Scientist: How does a small protein grip a site that combines helices, an exposed strand edge, and oily side chains mixed with charged ones? That is the problem posed by this UVR domain-containing protein from Planococcus.

The target sequence is MKQSNFRPQDQRAAEKEHWRIEGSLNAIEELLEVGEYEVAARRAEEILRSTKEIERLAKAKKEWDGLGRLLEDLKKTGIHFERMTRHDGIW

The starting binder, a 74-residue minibinder, is MSLSKKEKKLAKLAKKVASELVKVVAEDEDDDDDDYLRFTIDGETKEIEGVSPSKLPKIISLLTSLQSEVKKLQ

Here is the predicted structure of the unmutated complex.
Amino acid sequence: MKQSNFRPQDQRAAEKEHWRIEGSLNAIEELLEVGEYEVAARRAEEILRSTKEIERLAKAKKEWDGLGRLLEDLKKTGIHFERMTRHDGIW
Amino acid sequence: MSLSKKEKKLAKLAKKVASELVKVVAEDEDDDDDDYLRFTIDGETKEIEGVSPSKLPKIISLLTSLQSEVKKLQ
């Protein structure tokens, strides 16, 4: 997993989704060998959900970075918005 | 336009956009996000809570429009 594709607060979640996909791929391979096709199909659905979650988290990183550049440009004009992350404790 | 009048118009525009940002972040309450925006206008600092990933496209759109309007004052 390339961690720089994700916001710091999302990196653990993205890692979990990558692990779920790897586990599901291995499970599908075994299930097809033993003829458990319906179970394999459910694991394929899990892969789709995990892949979409990874896409969502990566898109959030790109948009967050884009917001940061926009705010820096606004700062040059005298308008000061700052991106902040609140850490009131262990989330 | 005088410098003081330019500054007042800029502050009014920023306040209008900040108000729209508050409405955008209030539209969906399902996710408690730790991210927020901090801004200062006329010496007053305010924070806009609930800046979630699902709201970023609208937030970026509003701030892009603000940037465009500010360029017209330059």

Colleague: Its first strand pairs with a target strand, while its second helix lies against the target's helical surface. All structures and outcomes here are computed predictions, not measurements. Each variant is compared with the reference, the best design so far.

Scientist: Is R38Y/E47K/L63A predicted to bind better, worse or the same?

Colleague: Much worse, with no reliable placement on the target. In the reference, binder Arg38 pairs its backbone with target Glu82, binder Glu47 forms a salt bridge with target Arg86, and binder Leu63 meets target Leu70, Leu74 and Phe81. Lysine would reverse a favorable charge and alanine would leave a hollow, but their effects cannot be separated.

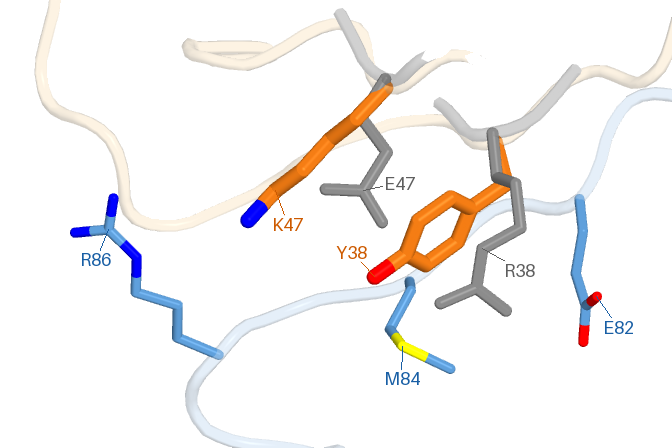
R38Y and E47K near target Glu82, Met84 and Arg86, with old side chains gray, new ones orange and target residues blue. Throughout, dashed lines are the polar contacts of just the one model drawn; the discussion ignores those that don't recur across predictions.

Scientist: Is L56D/Q67Y/V70Y worth synthesizing, judging by its predicted affinity?

Colleague: No, it is predicted to bind far worse, and its position is uncertain. Along the binder's second helix, Leu56 rests against target Glu63 and Trp64, Gln67 against target Leu70 and Leu74, and Val70 against target Thr77. Aspartate might repel Glu63, and the tyrosines might crowd the interface.

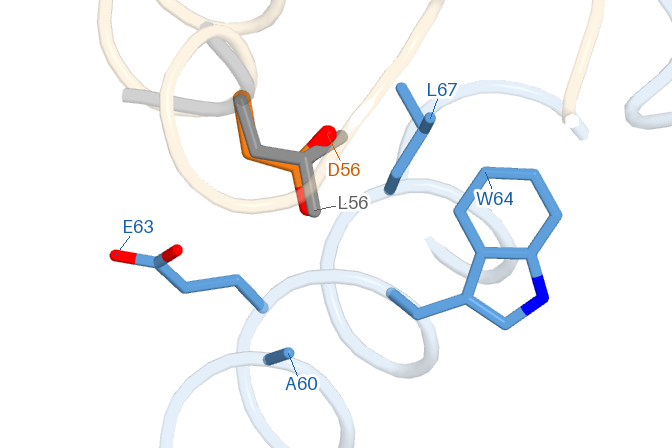
L56D, overlaid on the earlier design's pose, near target Ala60, Glu63, Trp64 and Leu67.

Scientist: Assume L37Y/T64I/Q67N is introduced. Is binding predicted to drop?

Colleague: Yes, sharply, and no dependable complex emerges. Binder Leu37, on the first strand, normally leans on target Arg83, while binder Thr64 only grazes target Leu70. Tyrosine may be too bulky, or asparagine too short to replace Gln67 against the target's leucines.

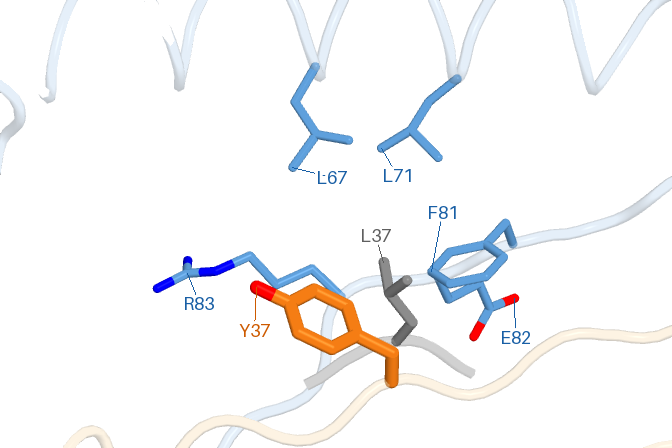
L37Y near target Leu67, Leu71, Phe81 and Arg83.

Scientist: Does Y36W/I60M/L63I enhance predicted binding?

Colleague: No, it reduces it. Binder Trp36 keeps the backbone hydrogen bond to target Met84 and adds contact with Thr85. Binder Met60 shifts from target Glu63 toward Gly66 and Leu70. Binder Ile63 reaches target Leu71 but gives up Leu74 and Phe81, and binder Gln67 loses target Leu70. The substitutions all retain hydrophobic bulk, so shape may matter too.

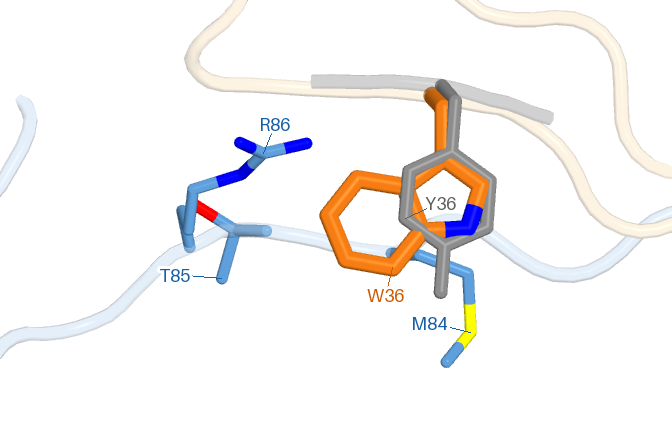
Y36W beside target Met84, Thr85 and Arg86.

Scientist: Before Q67L goes on the order sheet, is it expected to hurt binding?

Colleague: No, it is predicted to help, and becomes the reference. Binder Leu67 keeps glutamine's contacts with target Leu70 and Leu74 and adds Asp73. Leucine plausibly suits this oily patch because it has no amide needing hydrogen-bond partners. Elsewhere, binder Arg38 gains a salt bridge with target Glu82, and binder Val70 reaches target Ile79.

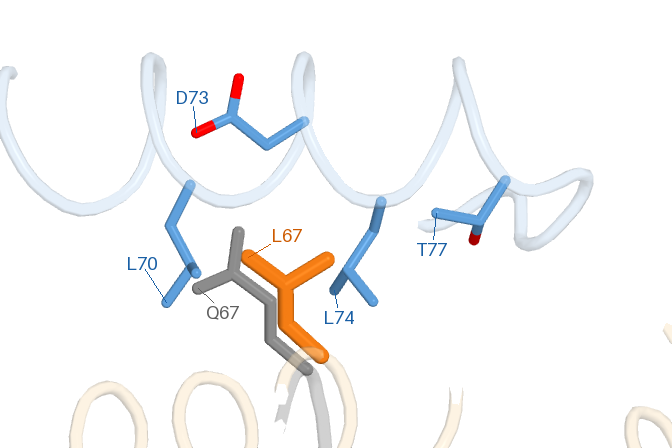
Q67L among target Leu70, Asp73, Leu74 and Thr77.

Scientist: Is L21N/L56I/L66I a predicted gain or loss?

Colleague: Seemingly a large loss, with no trustworthy binding arrangement. Binder Leu21, in the first helix, covers target Phe81, and binder Leu66 meets target Leu74 and Ile79. Asparagine brings polarity to an aromatic contact, while isoleucines at 56 and 66 branch close to the backbone and suit helices less well. Any of these could contribute.

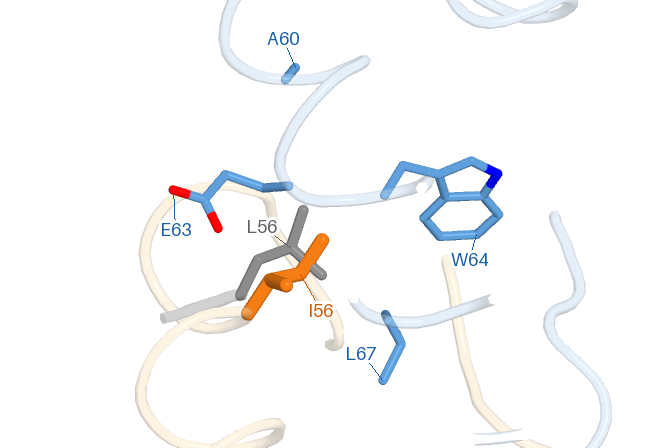
L56I near target Ala60, Glu63, Trp64 and Leu67.

Scientist: How does L66A compare with the reference in predicted binding?

Colleague: Worse. Binder Ala66 only brushes target Leu74 and no longer reaches Ile79. Binder Val17 and Ala18 pick up contact with target Phe81, but apparently cannot compensate. This single substitution suggests that leucine's length is needed to fill the space.

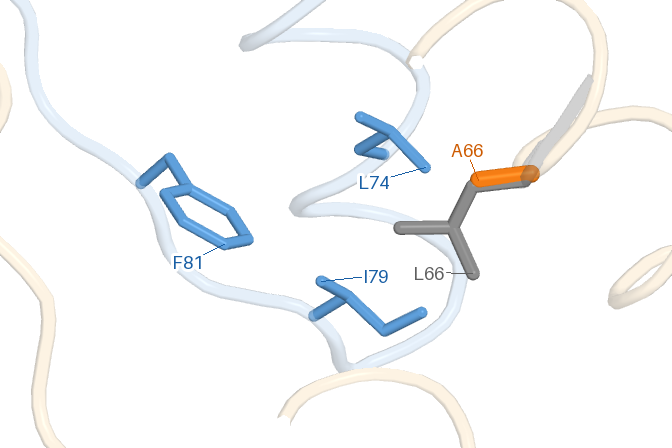
L66A near target Leu74, Ile79 and Phe81.

Scientist: Would L37Q be worth making if my goal is higher predicted affinity?

Colleague: No, it is expected to bind far worse, and cannot be placed with confidence. Binder Leu37 lies against target Arg83, whose side chain has a hydrocarbon stem beneath its charged tip. With target Trp64 and Leu67 also nearby, I infer a greasy niche that suits leucine better than a polar amide.

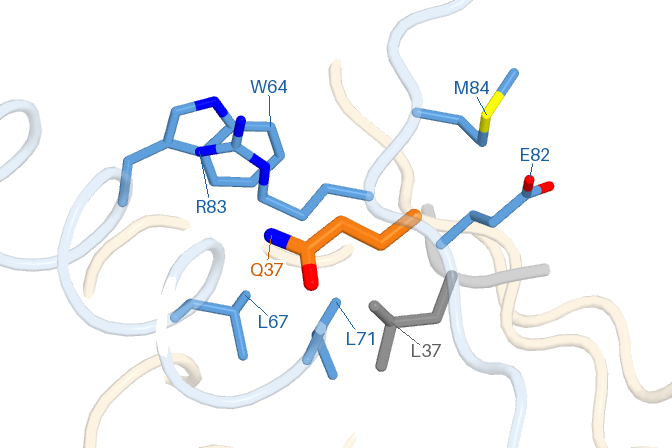
L37Q, overlaid on the earlier design's pose, near target Trp64, Leu67, Leu71 and Arg83.

Scientist: Suppose T40V is introduced. Does predicted binding fall?

Colleague: Yes, it falls. Valine replaces threonine's hydroxyl with a methyl on the binder's first strand. Either residue makes only glancing contact with target His80, so the contacts do not explain the loss.

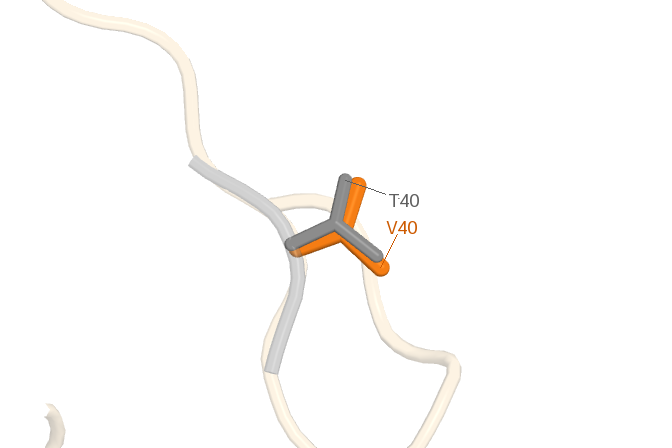
T40V, with no target residue close enough to be drawn.

Scientist: Does L56R strengthen modelled binding?

Colleague: No, it weakens it greatly, leaving the binder without a settled position. Arginine might seem a partner for target Glu63, but binder Leu56 also covers target Trp64. This spot probably favors a nonpolar side chain, which would also fit the earlier loss with aspartate.

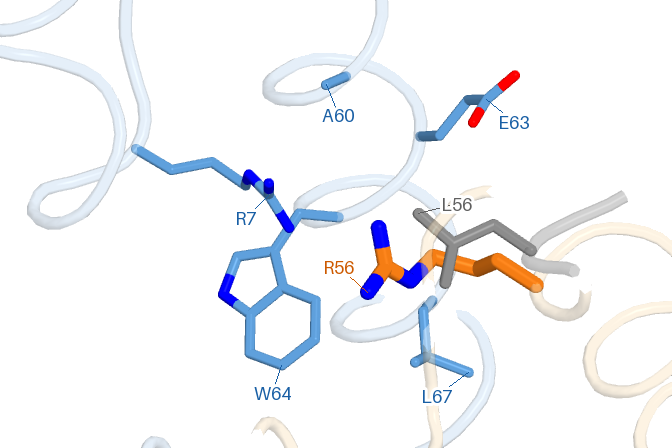
L56R near target Arg7, Ala60, Glu63 and Trp64.

Scientist: Before I order D35L/Y36K/L37K, is binding predicted to suffer?

Colleague: Yes, severely, and no convincing complex forms. Binder Asp35 normally makes a salt bridge with target Arg7 and hydrogen bonds with Gln9 and Thr85, which leucine's side chain cannot reproduce. The lysines replace binder Tyr36 and Leu37, which lie against target Arg86 and Arg83 respectively, so repulsion may add to the damage.

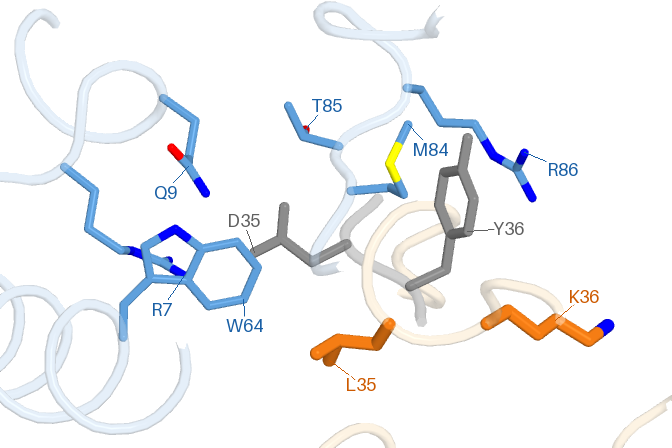
D35L and Y36K, overlaid on the earlier design's pose, near target Arg7, Gln9, Met84 and Arg86.

Scientist: In your view, is L10I/L21R/D35F a gain or a loss?

Colleague: A predicted loss. In the first helix, binder Ile10 makes firmer contact with target Ile79, but Arg21 leaves target Phe81. Binder Phe35 trades aspartate's polar bonds for contact with target Leu67 and Arg83, keeping Trp64. Binder Asp34 takes over the salt bridge to target Arg7, and binder Tyr36 and Ile48 reach target Trp91. However, Tyr36 loses side-chain contact with target Met84 and Arg86, and binder Glu49 loses its salt bridge to Arg86. The new contacts apparently fail to repay the old.

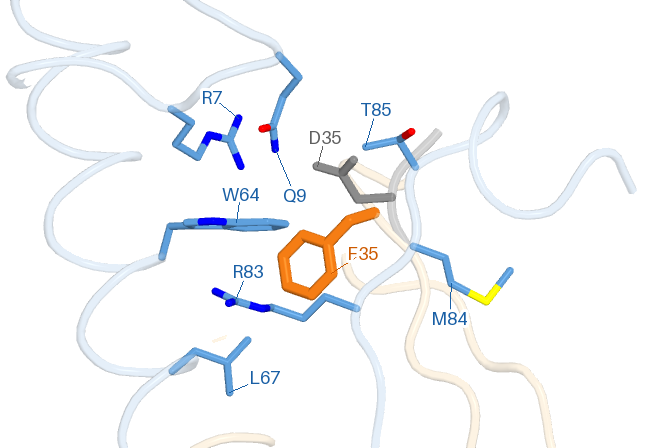
D35F near target Arg7, Gln9, Trp64, Leu67 and Arg83.

Scientist: Is F39K expected to bind better, worse or the same?

Colleague: Far worse. Lys39, on the binder's first strand, still touches target Phe81, as phenylalanine does. The likely difference is that a broad aromatic face gives way to a flexible, charged chain in a hydrophobic cluster. Touching the same residue does not make two side chains equivalent.

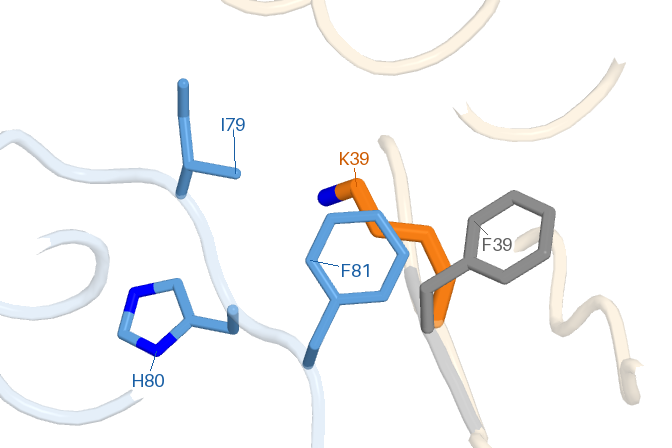
F39K beside target Ile79, His80 and Phe81.

Scientist: Does the predicted affinity of D35M/Y36H/R38E make it worth synthesizing?

Colleague: No, it is predicted to bind much worse. Binder Met35 stays near target Arg7 and Thr85 but loses aspartate's polar bonds. Binder His36 and Glu38 preserve the backbone pairing, yet Glu38 leaves target Met84 and puts a negative charge beside target Glu82, where arginine makes a salt bridge. Intact strand pairing seems insufficient when the side chains are mismatched.

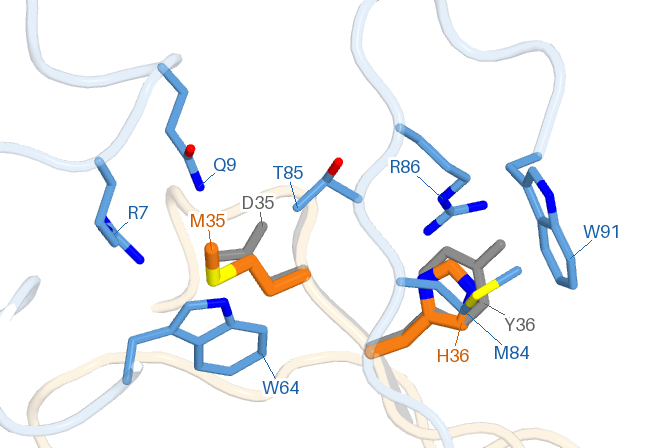
D35M and Y36H near target Arg7, Gln9, Met84, Thr85 and Arg86.

Scientist: With A14G/D34K/V70A, is binding predicted to drop?

Colleague: No, it is predicted to rise, and this becomes the reference. Binder Lys34, in the loop before the first strand, keeps its backbone hydrogen bond with target Arg86 and adds contact with Asp88. A positive charge may suit that acidic neighbor, although no salt bridge appears. Binder Gly14, like alanine, only skims target Ile79 and Phe81, while binder Ala70 keeps target Thr77 but loses Ile79. Binder Leu10 and Ala18 gain contact with target Ile79 and Phe81 respectively, so smaller side chains may let the helices settle. No one substitution can take the credit.

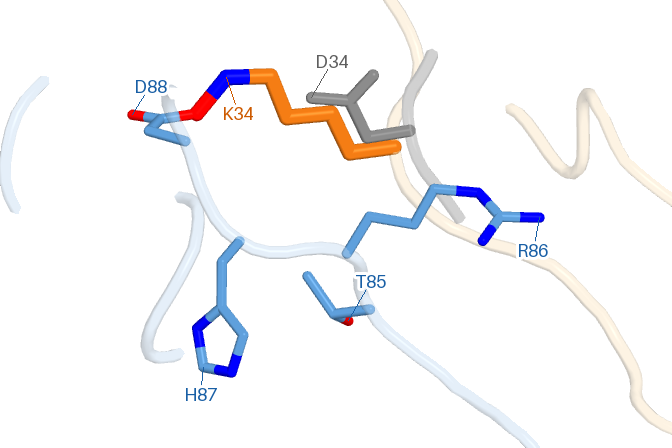
D34K near target Thr85, Arg86, His87 and Asp88.

Scientist: Does L21I enhance modelled binding?

Colleague: No, it is about unaltered, so the reference stays. Binder Ile21 meets target Phe81 just as leucine does, and binder Arg38 lies more closely against target Glu82. This position seems to accept either hydrophobic shape.

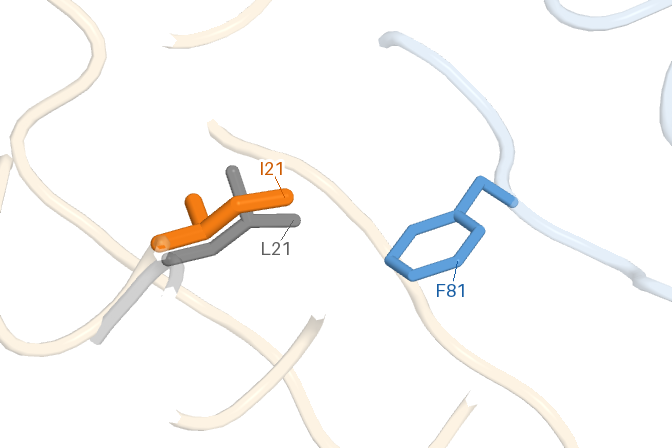
L21I beside target Phe81.

Scientist: Before A18Y/K34Y/L37Y joins the order, is it predicted to hurt binding?

Colleague: Yes, badly. Binder Tyr18 loses alanine's contact with target Phe81, and Tyr34 loses the backbone bond to target Arg86 and the contact with Asp88. Binder Tyr37 keeps target Arg83 and adds Leu67, but binder Asp35 loses its hydrogen bond to target Thr85, Arg38 leaves target Met84, and Glu47 loses its salt bridge to target Arg86. The added bulk may pry the strands apart.

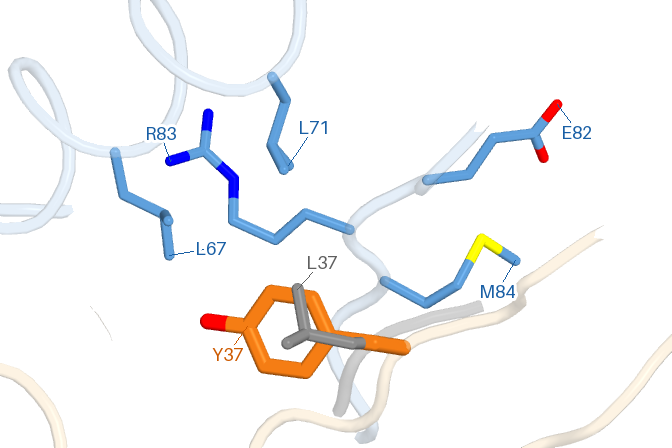
L37Y near target Leu67, Leu71, Arg83 and Met84.

Scientist: Does L13I/A18F/L56F look like a gain or a loss?

Colleague: Seemingly neither; predicted binding is level, and the reference stays. Binder Ile13 newly reaches target Ile79, and Phe18 retains target Phe81. Binder Phe56 keeps target Glu63 and Trp64 and adds Ala60, while binder Pro53 reaches target Arg7. Position 56 appears to tolerate an aromatic ring in this combination, but the extra contacts bring no net benefit.

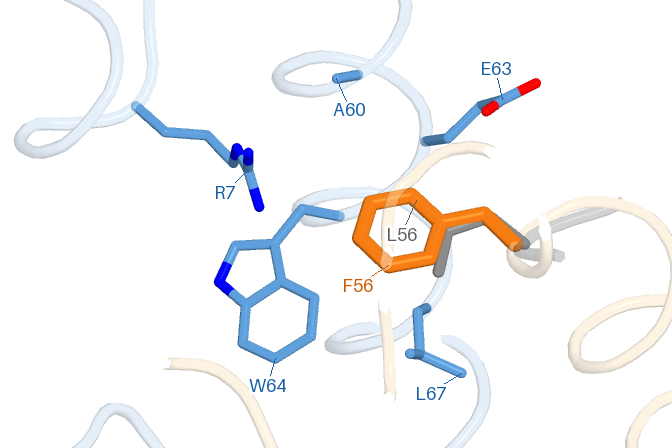
L56F near target Ala60, Glu63, Trp64 and Leu67.

Scientist: Which design comes out best overall?

Colleague: The one carrying A14G/D34K/Q67L/V70A. It is predicted to bind far better than the start, with a confidently modelled interface.

Its sequence is MSLSKKEKKLAKLGKKVASELVKVVAEDEDDDDKDYLRFTIDGETKEIEGVSPSKLPKIISLLTSLLSEAKKLQ

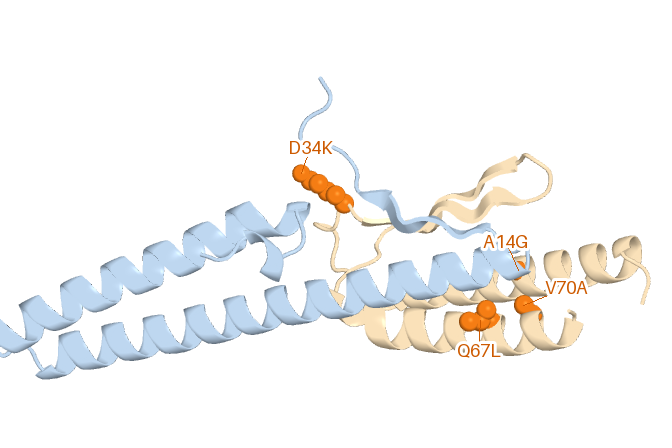
The final complex, with the target pale blue, the binder pale orange and side chains that differ from the start as orange spheres.

Scientist: What does this target want from a binder?

Colleague: The predictions favor backbone pairing from binder positions 34, 36, 38 and 40 to target Arg86, Met84, Glu82 and His80, supported by matching hydrophobic side chains. Single substitutions make the clearest case for binder Leu37 against target Arg83, Phe39 against Phe81, Leu56 against Trp64, and Leu66 and Leu67 around Leu74. They also favor keeping binder Thr40 and allow leucine or isoleucine at 21.

With evidence only from combined changes, the predictions favor binder Tyr36, Ile60 and Leu63, along with complementary charges: Asp35 for target Arg7, Arg38 for Glu82, and Glu47 and Glu49 for Arg86. Binder Lys34 and the small residues at 14 and 70 are supported only as a set.

They disfavor polar or charged side chains at binder positions 37, 39 and 56, shortening Leu66, and, less certainly, tyrosine at 37, like charges facing each other, or trading Asp35's polar bonds for hydrophobic bulk.